Client: The target is a response regulator from an unclassified Bradyrhizobium, possibly just one domain of it.

Target sequence: MGQGTPIAPTNPLAGKRILIVEDEYFLADDLADEFRRLGADVIGPVSEVVEAQKALQLGRPIDAALLDINLRSEMIFPFARALRELDIFFIFTTGYDKTSIRPEFADVPLWEKPLDIRAFTEGVAELLKGR

Starting minibinder: SESVEIAESMLEVIEFLAENASKAILKIYYEDFVEMFERLIEESDDEEEIELFEEELEELKEIYEEAVN

Folding the sequences together gives this model.
Amino acid sequence: MGQGTPIAPTNPLAGKRILIVEDEYFLADDLADEFRRLGADVIGPVSEVVEAQKALQLGRPIDAALLDINLRSEMIFPFARALRELDIFFIFTTGYDKTSIRPEFADVPLWEKPLDIRAFTEGVAELLKGR
Amino acid sequence: SESVEIAESMLEVIEFLAENASKAILKIYYEDFVEMFERLIEESDDEEEIELFEEELEELKEIYEEAVN
């Protein structure tokens, strides 16, 4: 009676550090809880870019950042460039009314709100495979 | 005003980055923030705001120059 069949990983984000930059309090909490359920270390959530930049400088390496572009955009886009300079993977979330993404970020994964929290976090986990 | 708050946030970020970040990261923010200050100055009709933003832009430049030299 063999028990050798592998069990799918229960923590697909184990060992991953995820920064959440989101100013909607309950959404930020729901995202953090679900990422933690998948095994991630969540940095933040933070609701301001200055706090996100401090976390970047003071913390351990970040494997991915989730950036709400509806947060003050004049601060989000310089932060995204900083992540790119550091070769840190990031994605954007955006509100239902999709205002334009700067052309320089056209290749960045984008999810529209309202988010299906499980589908979103599983999608992020899939994007992080092999990273 | 919202413009004043944005300007203060830019200085706070630059001050932090000058102390804590690489020159490459600092330069990314600096270039965007100079352009944002210039826009705030151009768009303001309030002479006291303009003077404040001009002073803050000069402070931004001084912080940057000190950090990269």

Consultant: All the structures and effects discussed here are computed, with designs judged at their predicted interface, and none is measured.

Client: What happens when the binder takes L17F in its first helix and I28Q in its second?

Consultant: The design ranks far worse. Originally L17 rests against the target's Q53, and I28 against its R81 and E85. The mutant has no reliable predicted placement, so there are no new contacts to read, and this step cannot separate the two mutations. The starting design remains our reference, the best so far.

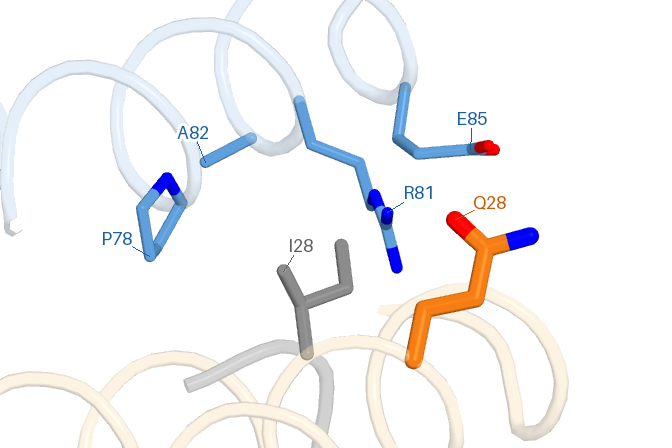
I28Q near target P78, R81, A82 and E85, with the old side chain gray, the new one orange and target residues blue. Here and below, any dashes link polar atoms that lie close in one sampled model; the text follows the consensus of the predictions, so the two can differ.

Client: How about V13Y in the first helix with A24K in the second?

Consultant: The predicted effect is strongly negative. In the reference, V13 touches target V50 and A24 touches target E85. With both small side chains enlarged, no dependable pose emerges. Crowding is plausible, but either mutation could be responsible.

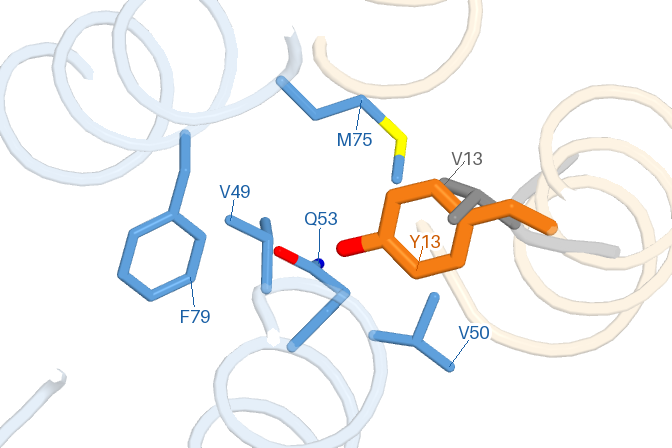
V13Y beside target V49, V50, Q53, M75 and F79.

Client: And L17F alone?

Consultant: That is a much poorer predicted binder. Leucine fits against target Q53, whereas phenylalanine again leaves the placement uncertain, perhaps because its rigid ring is hard to accommodate there. L17F is thus enough to cause a large drop, and the effect of I28Q stays unknown.

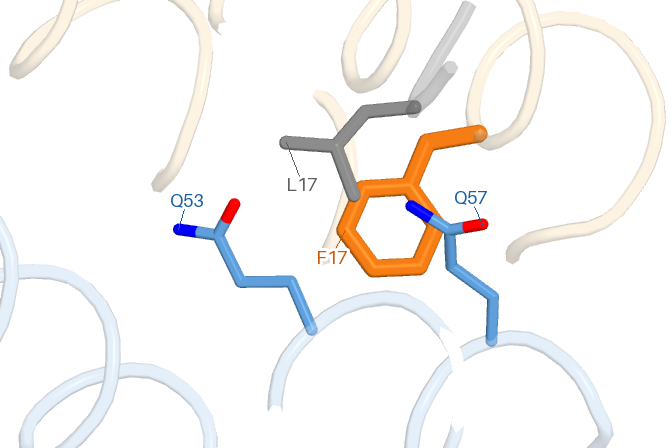
L17F near target Q53 and Q57.

Client: What does the neighboring mutation F16M do?

Consultant: It ranks better and becomes the reference. F16 lies against Q53, K54 and Q57 on a target helix, and methionine keeps Q53 and K54. Its flexible chain may settle more easily along the carbon portions of those polar side chains, though the contacts alone don't explain the gain.

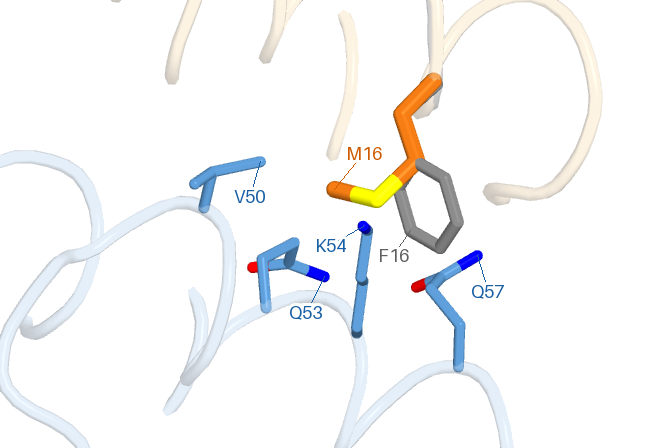
F16M with target V50, Q53, K54 and Q57.

Client: What about F33Y, in the second helix?

Consultant: The design ranks much worse. F33 packs against target M75, while tyrosine meets P78 instead. Binder I6 and M36 also trade their partners, target S73 and M75, for E74. The added hydroxyl may be poorly suited to this nonpolar spot, since burying one without a hydrogen-bond partner is costly.

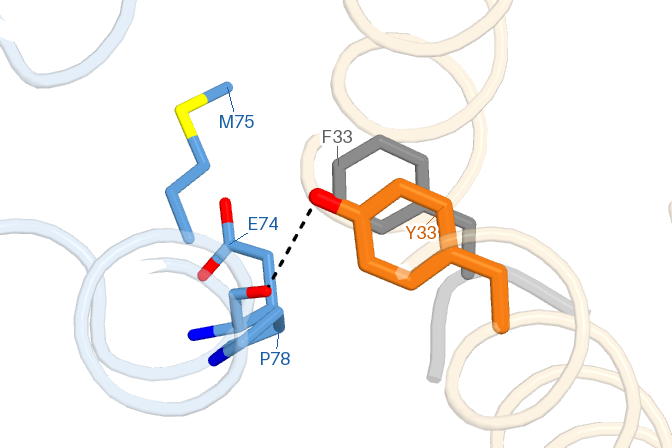
F33Y among target E74, M75 and P78.

Client: How does I25F fare in that same helix?

Consultant: Its predicted effect is heavily negative. I25 sits against target A82 and E85, and with phenylalanine the binder cannot be placed with confidence. I infer that this part of the helix surface suits a compact, branched side chain better than a broad ring.

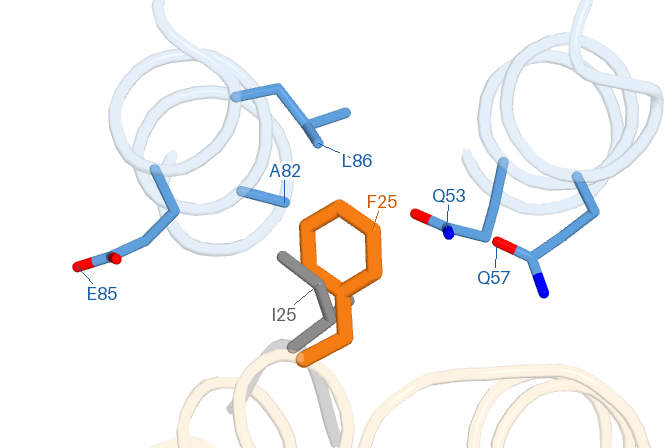
I25F near target Q53, Q57, A82, E85 and L86.

Client: And A24Q, next door?

Consultant: It makes a poorer predicted binder. Alanine only grazes target E85, while glutamine packs against it and adds a hydrogen bond. The contacts don't account for the decline. In general, though, an exposed hydrogen bond competes with water and may not repay the cost of immobilizing a long side chain.

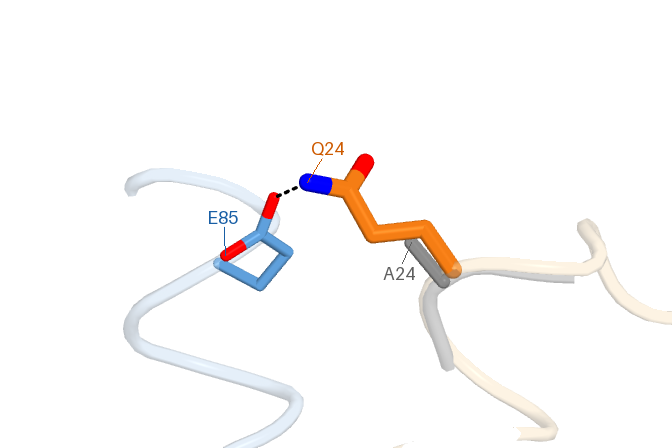
A24Q beside target E85.

Client: What comes of D32M, further along the second helix?

Consultant: This ranks worse. D32 touches target P78 and forms a salt bridge with R81. Methionine reaches P78, F79 and A82, but gives up the charge pair, and the binder adopts a different pose. The salt bridge may help hold the helices in register, which extra nonpolar contact would not necessarily do.

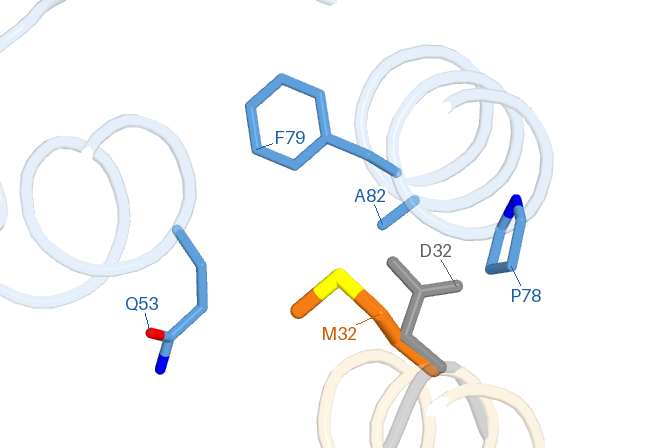
D32M near target Q53, P78, F79 and A82, with the old binder overlaid on the new pose.

Client: Suppose that helix takes M36T and R39N together?

Consultant: The predicted effect is negative. M36 leans on target M75, and R39 makes a salt bridge with E74 in the adjoining loop. Neither shorter replacement keeps a consistent hold on the target, and binder I6 shifts from S73 to E74. Either loss could matter, and this step cannot divide the cost.

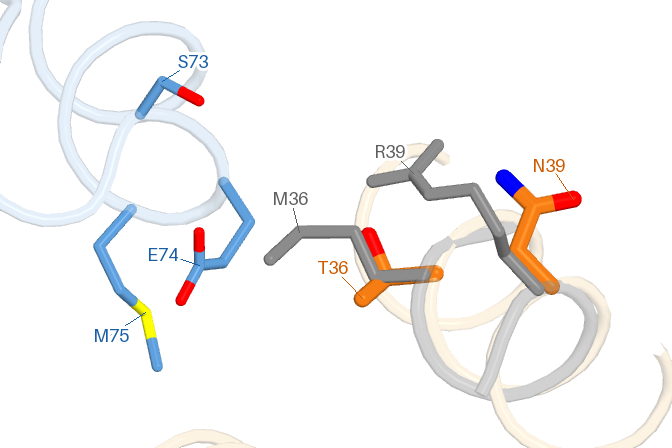
M36T and R39N near target S73, E74 and M75.

Client: Back in the first helix, what about L17Y?

Consultant: It ranks below the reference. Tyrosine keeps leucine's contact with target Q53 and adds a hydrogen bond to it. Elsewhere, binder V13 moves from V50 to Q53, M36 moves from M75 to E74, and I6 loses S73. A ring here seems to disturb the wider fit, although the hydroxyl may offer some compensation that phenylalanine lacks.

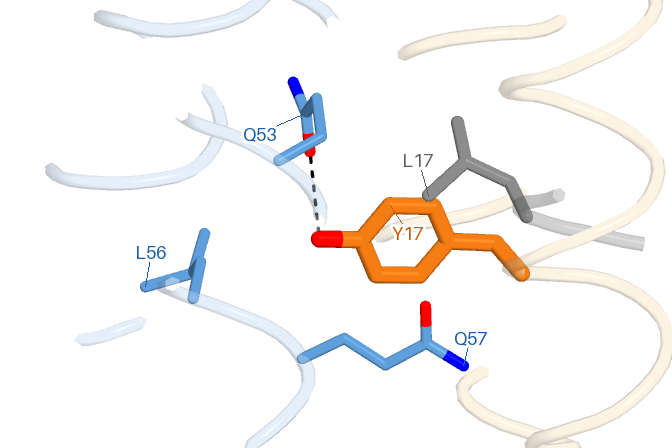
L17Y with target Q53, L56 and Q57.

Client: What does Y29F do in the second helix?

Consultant: The result is a poorer predicted binder. Both rings pack against target Q53, P78, F79 and A82, but only tyrosine can hydrogen-bond to Q53. Binder M36 also loses M75. Since the mutation removes just the hydroxyl and the ring keeps its partners, that hydrogen bond probably contributes.

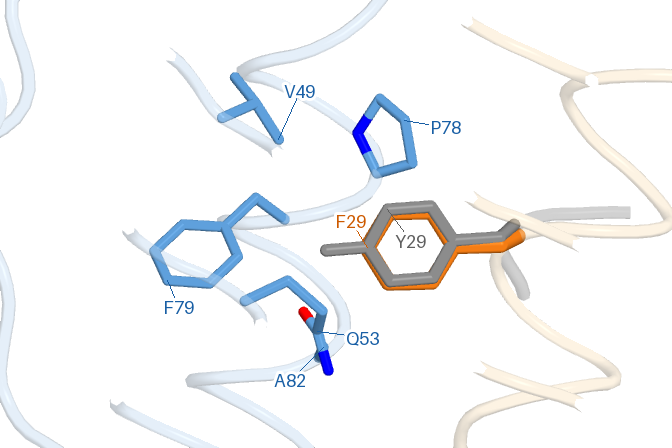
Y29F among target V49, Q53, P78, F79 and A82.

Client: And L17V?

Consultant: Its predicted effect is positive, so it joins F16M in the reference. Valine still touches target Q53, as leucine does, and the design improves even though binder M36 loses M75. With both aromatic replacements ranking worse, the likely lesson is that space is limited here and a smaller side chain lets the helices sit more comfortably.

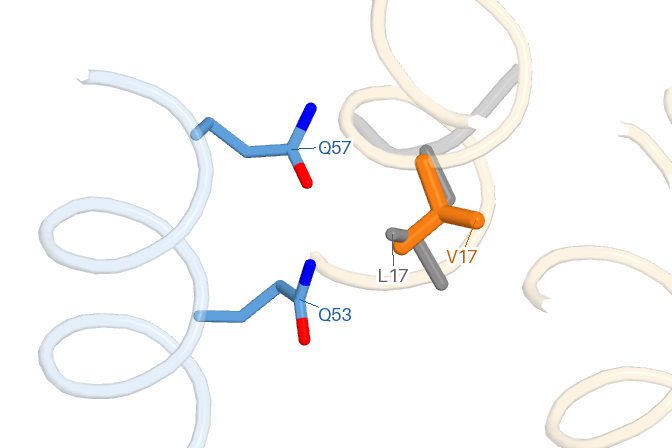
L17V near target Q53 and Q57.

Client: What happens with R39Y, late in the second helix?

Consultant: That ranks worse. Arginine's salt bridge to target E74 disappears, and tyrosine finds no lasting partner. Binder I6 gains E74 and F33 gains P78, while M16 loses a contact it has with Q57 in this reference. Both designs that replace R39 decline, which suggests that a positive charge facing E74 is useful.

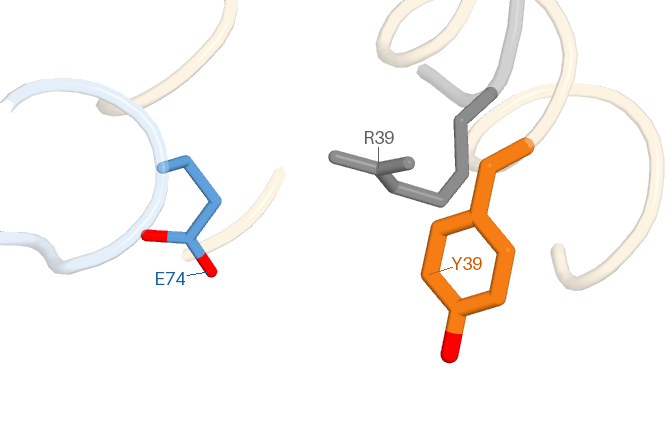
R39Y beside target E74.

Client: How about I6T and V13T together, both in the first helix?

Consultant: This is a better predicted binder, and both mutations carry forward. I6 simply packs against target S73, whereas threonine hydrogen-bonds to it, a natural match for a polar loop residue. V13 packs against V50 and M75, while T13 only brushes those two and V49. Binder Y29 also gains V49, F33 gains P78, and M16 loses Q57. The new hydrogen bond may help, but neither mutation can be credited alone.

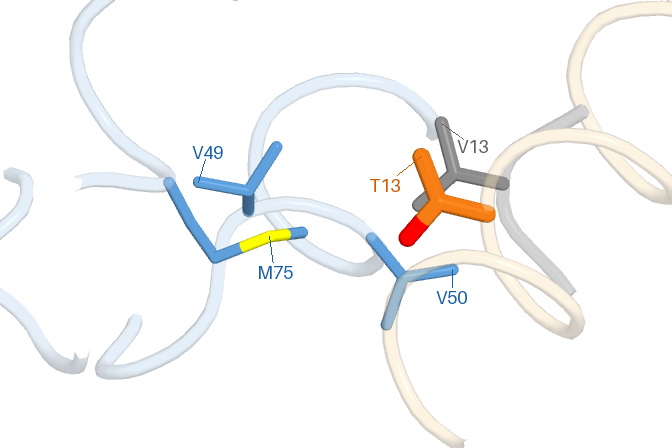
V13T near target V49, V50 and M75.

Client: What if M16F now restores the original residue?

Consultant: The ranking is essentially unchanged, so the reference keeps methionine. M16 touches target V50, Q53 and K54, and phenylalanine trades V50 for Q57. Binder M36 picks up P78 while Y29 loses V49. Methionine's earlier advantage seems to depend on its surroundings, which now include V17, T6 and T13.

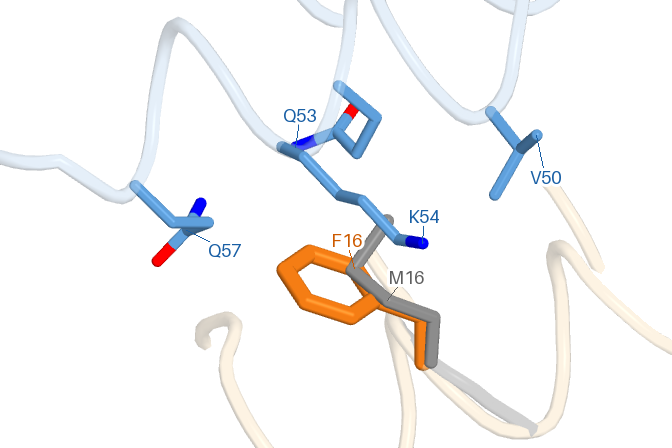
M16F with target V50, Q53, K54 and Q57.

Client: And Y29H in the second helix?

Consultant: The design ranks far worse. Y29 contacts target V49, Q53, P78, F79 and A82, with its hydrogen bond to Q53, while histidine yields no trustworthy pose. Its smaller, more polar ring probably covers this largely hydrophobic patch poorly. That would fit the milder loss with phenylalanine, which preserves the packing.

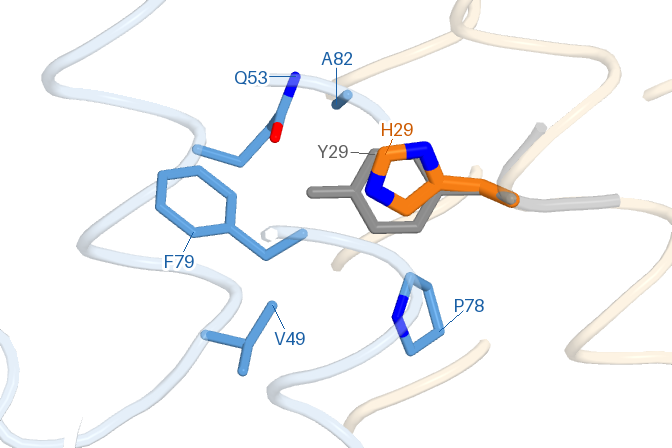
Y29H among target V49, Q53, P78, F79 and A82.

Client: What about I25M?

Consultant: The predicted effect is sharply negative. Here I25 packs against target A82, E85 and L86. Methionine keeps A82 and L86 but loses E85, and binder Y29 loses V49. Since phenylalanine also ranks far worse, isoleucine's branched shape appears to matter beyond its hydrophobicity.

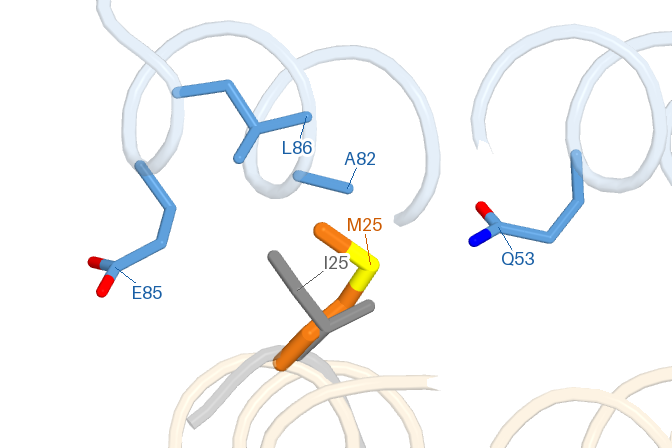
I25M near target Q53, A82, E85 and L86.

Client: Which design comes out best overall?

Consultant: The one carrying I6T, V13T, F16M and L17V. It ranks far better than the start, and its interface is predicted with confidence.

Final sequence: SESVETAESMLETIEMVAENASKAILKIYYEDFVEMFERLIEESDDEEEIELFEEELEELKEIYEEAVN

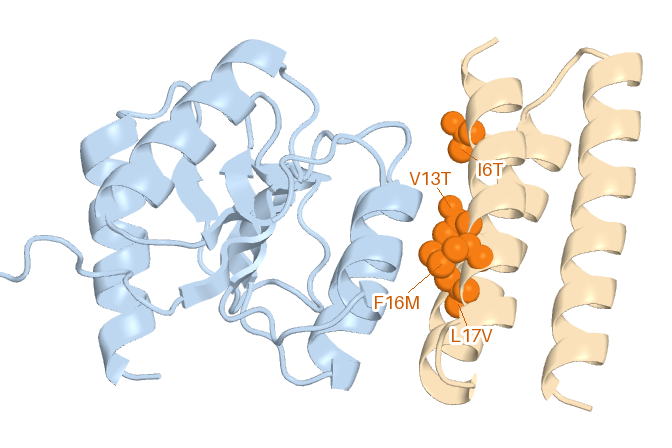
The whole final complex, with the target pale blue, the binder pale orange and side chains that differ from the start as orange spheres.

Client: So what does this target want from a binder?

Consultant: The predictions favor preserving the second helix's interface. That means tyrosine at binder position 29 to cover the patch around target P78, F79 and A82 and hydrogen-bond to Q53, branched isoleucine at 25 against A82, E85 and L86, and phenylalanine at 33 against M75 and P78. They also favor complementary charges, with binder D32 facing target R81 and binder R39 facing target E74.

On the first helix, they favor small valine at 17 against target Q53, and accept methionine or phenylalanine at 16. Threonines at 6 and 13 are favored as a pair, with T6 bonding to target S73.

They disfavor rings at 17, phenylalanine or methionine at 25, glutamine at 24, a hydroxyl on the ring at 33, and giving up Y29 or either salt bridge. An added hydrogen bond is not enough on its own, as A24Q and L17Y both gain one and still rank worse.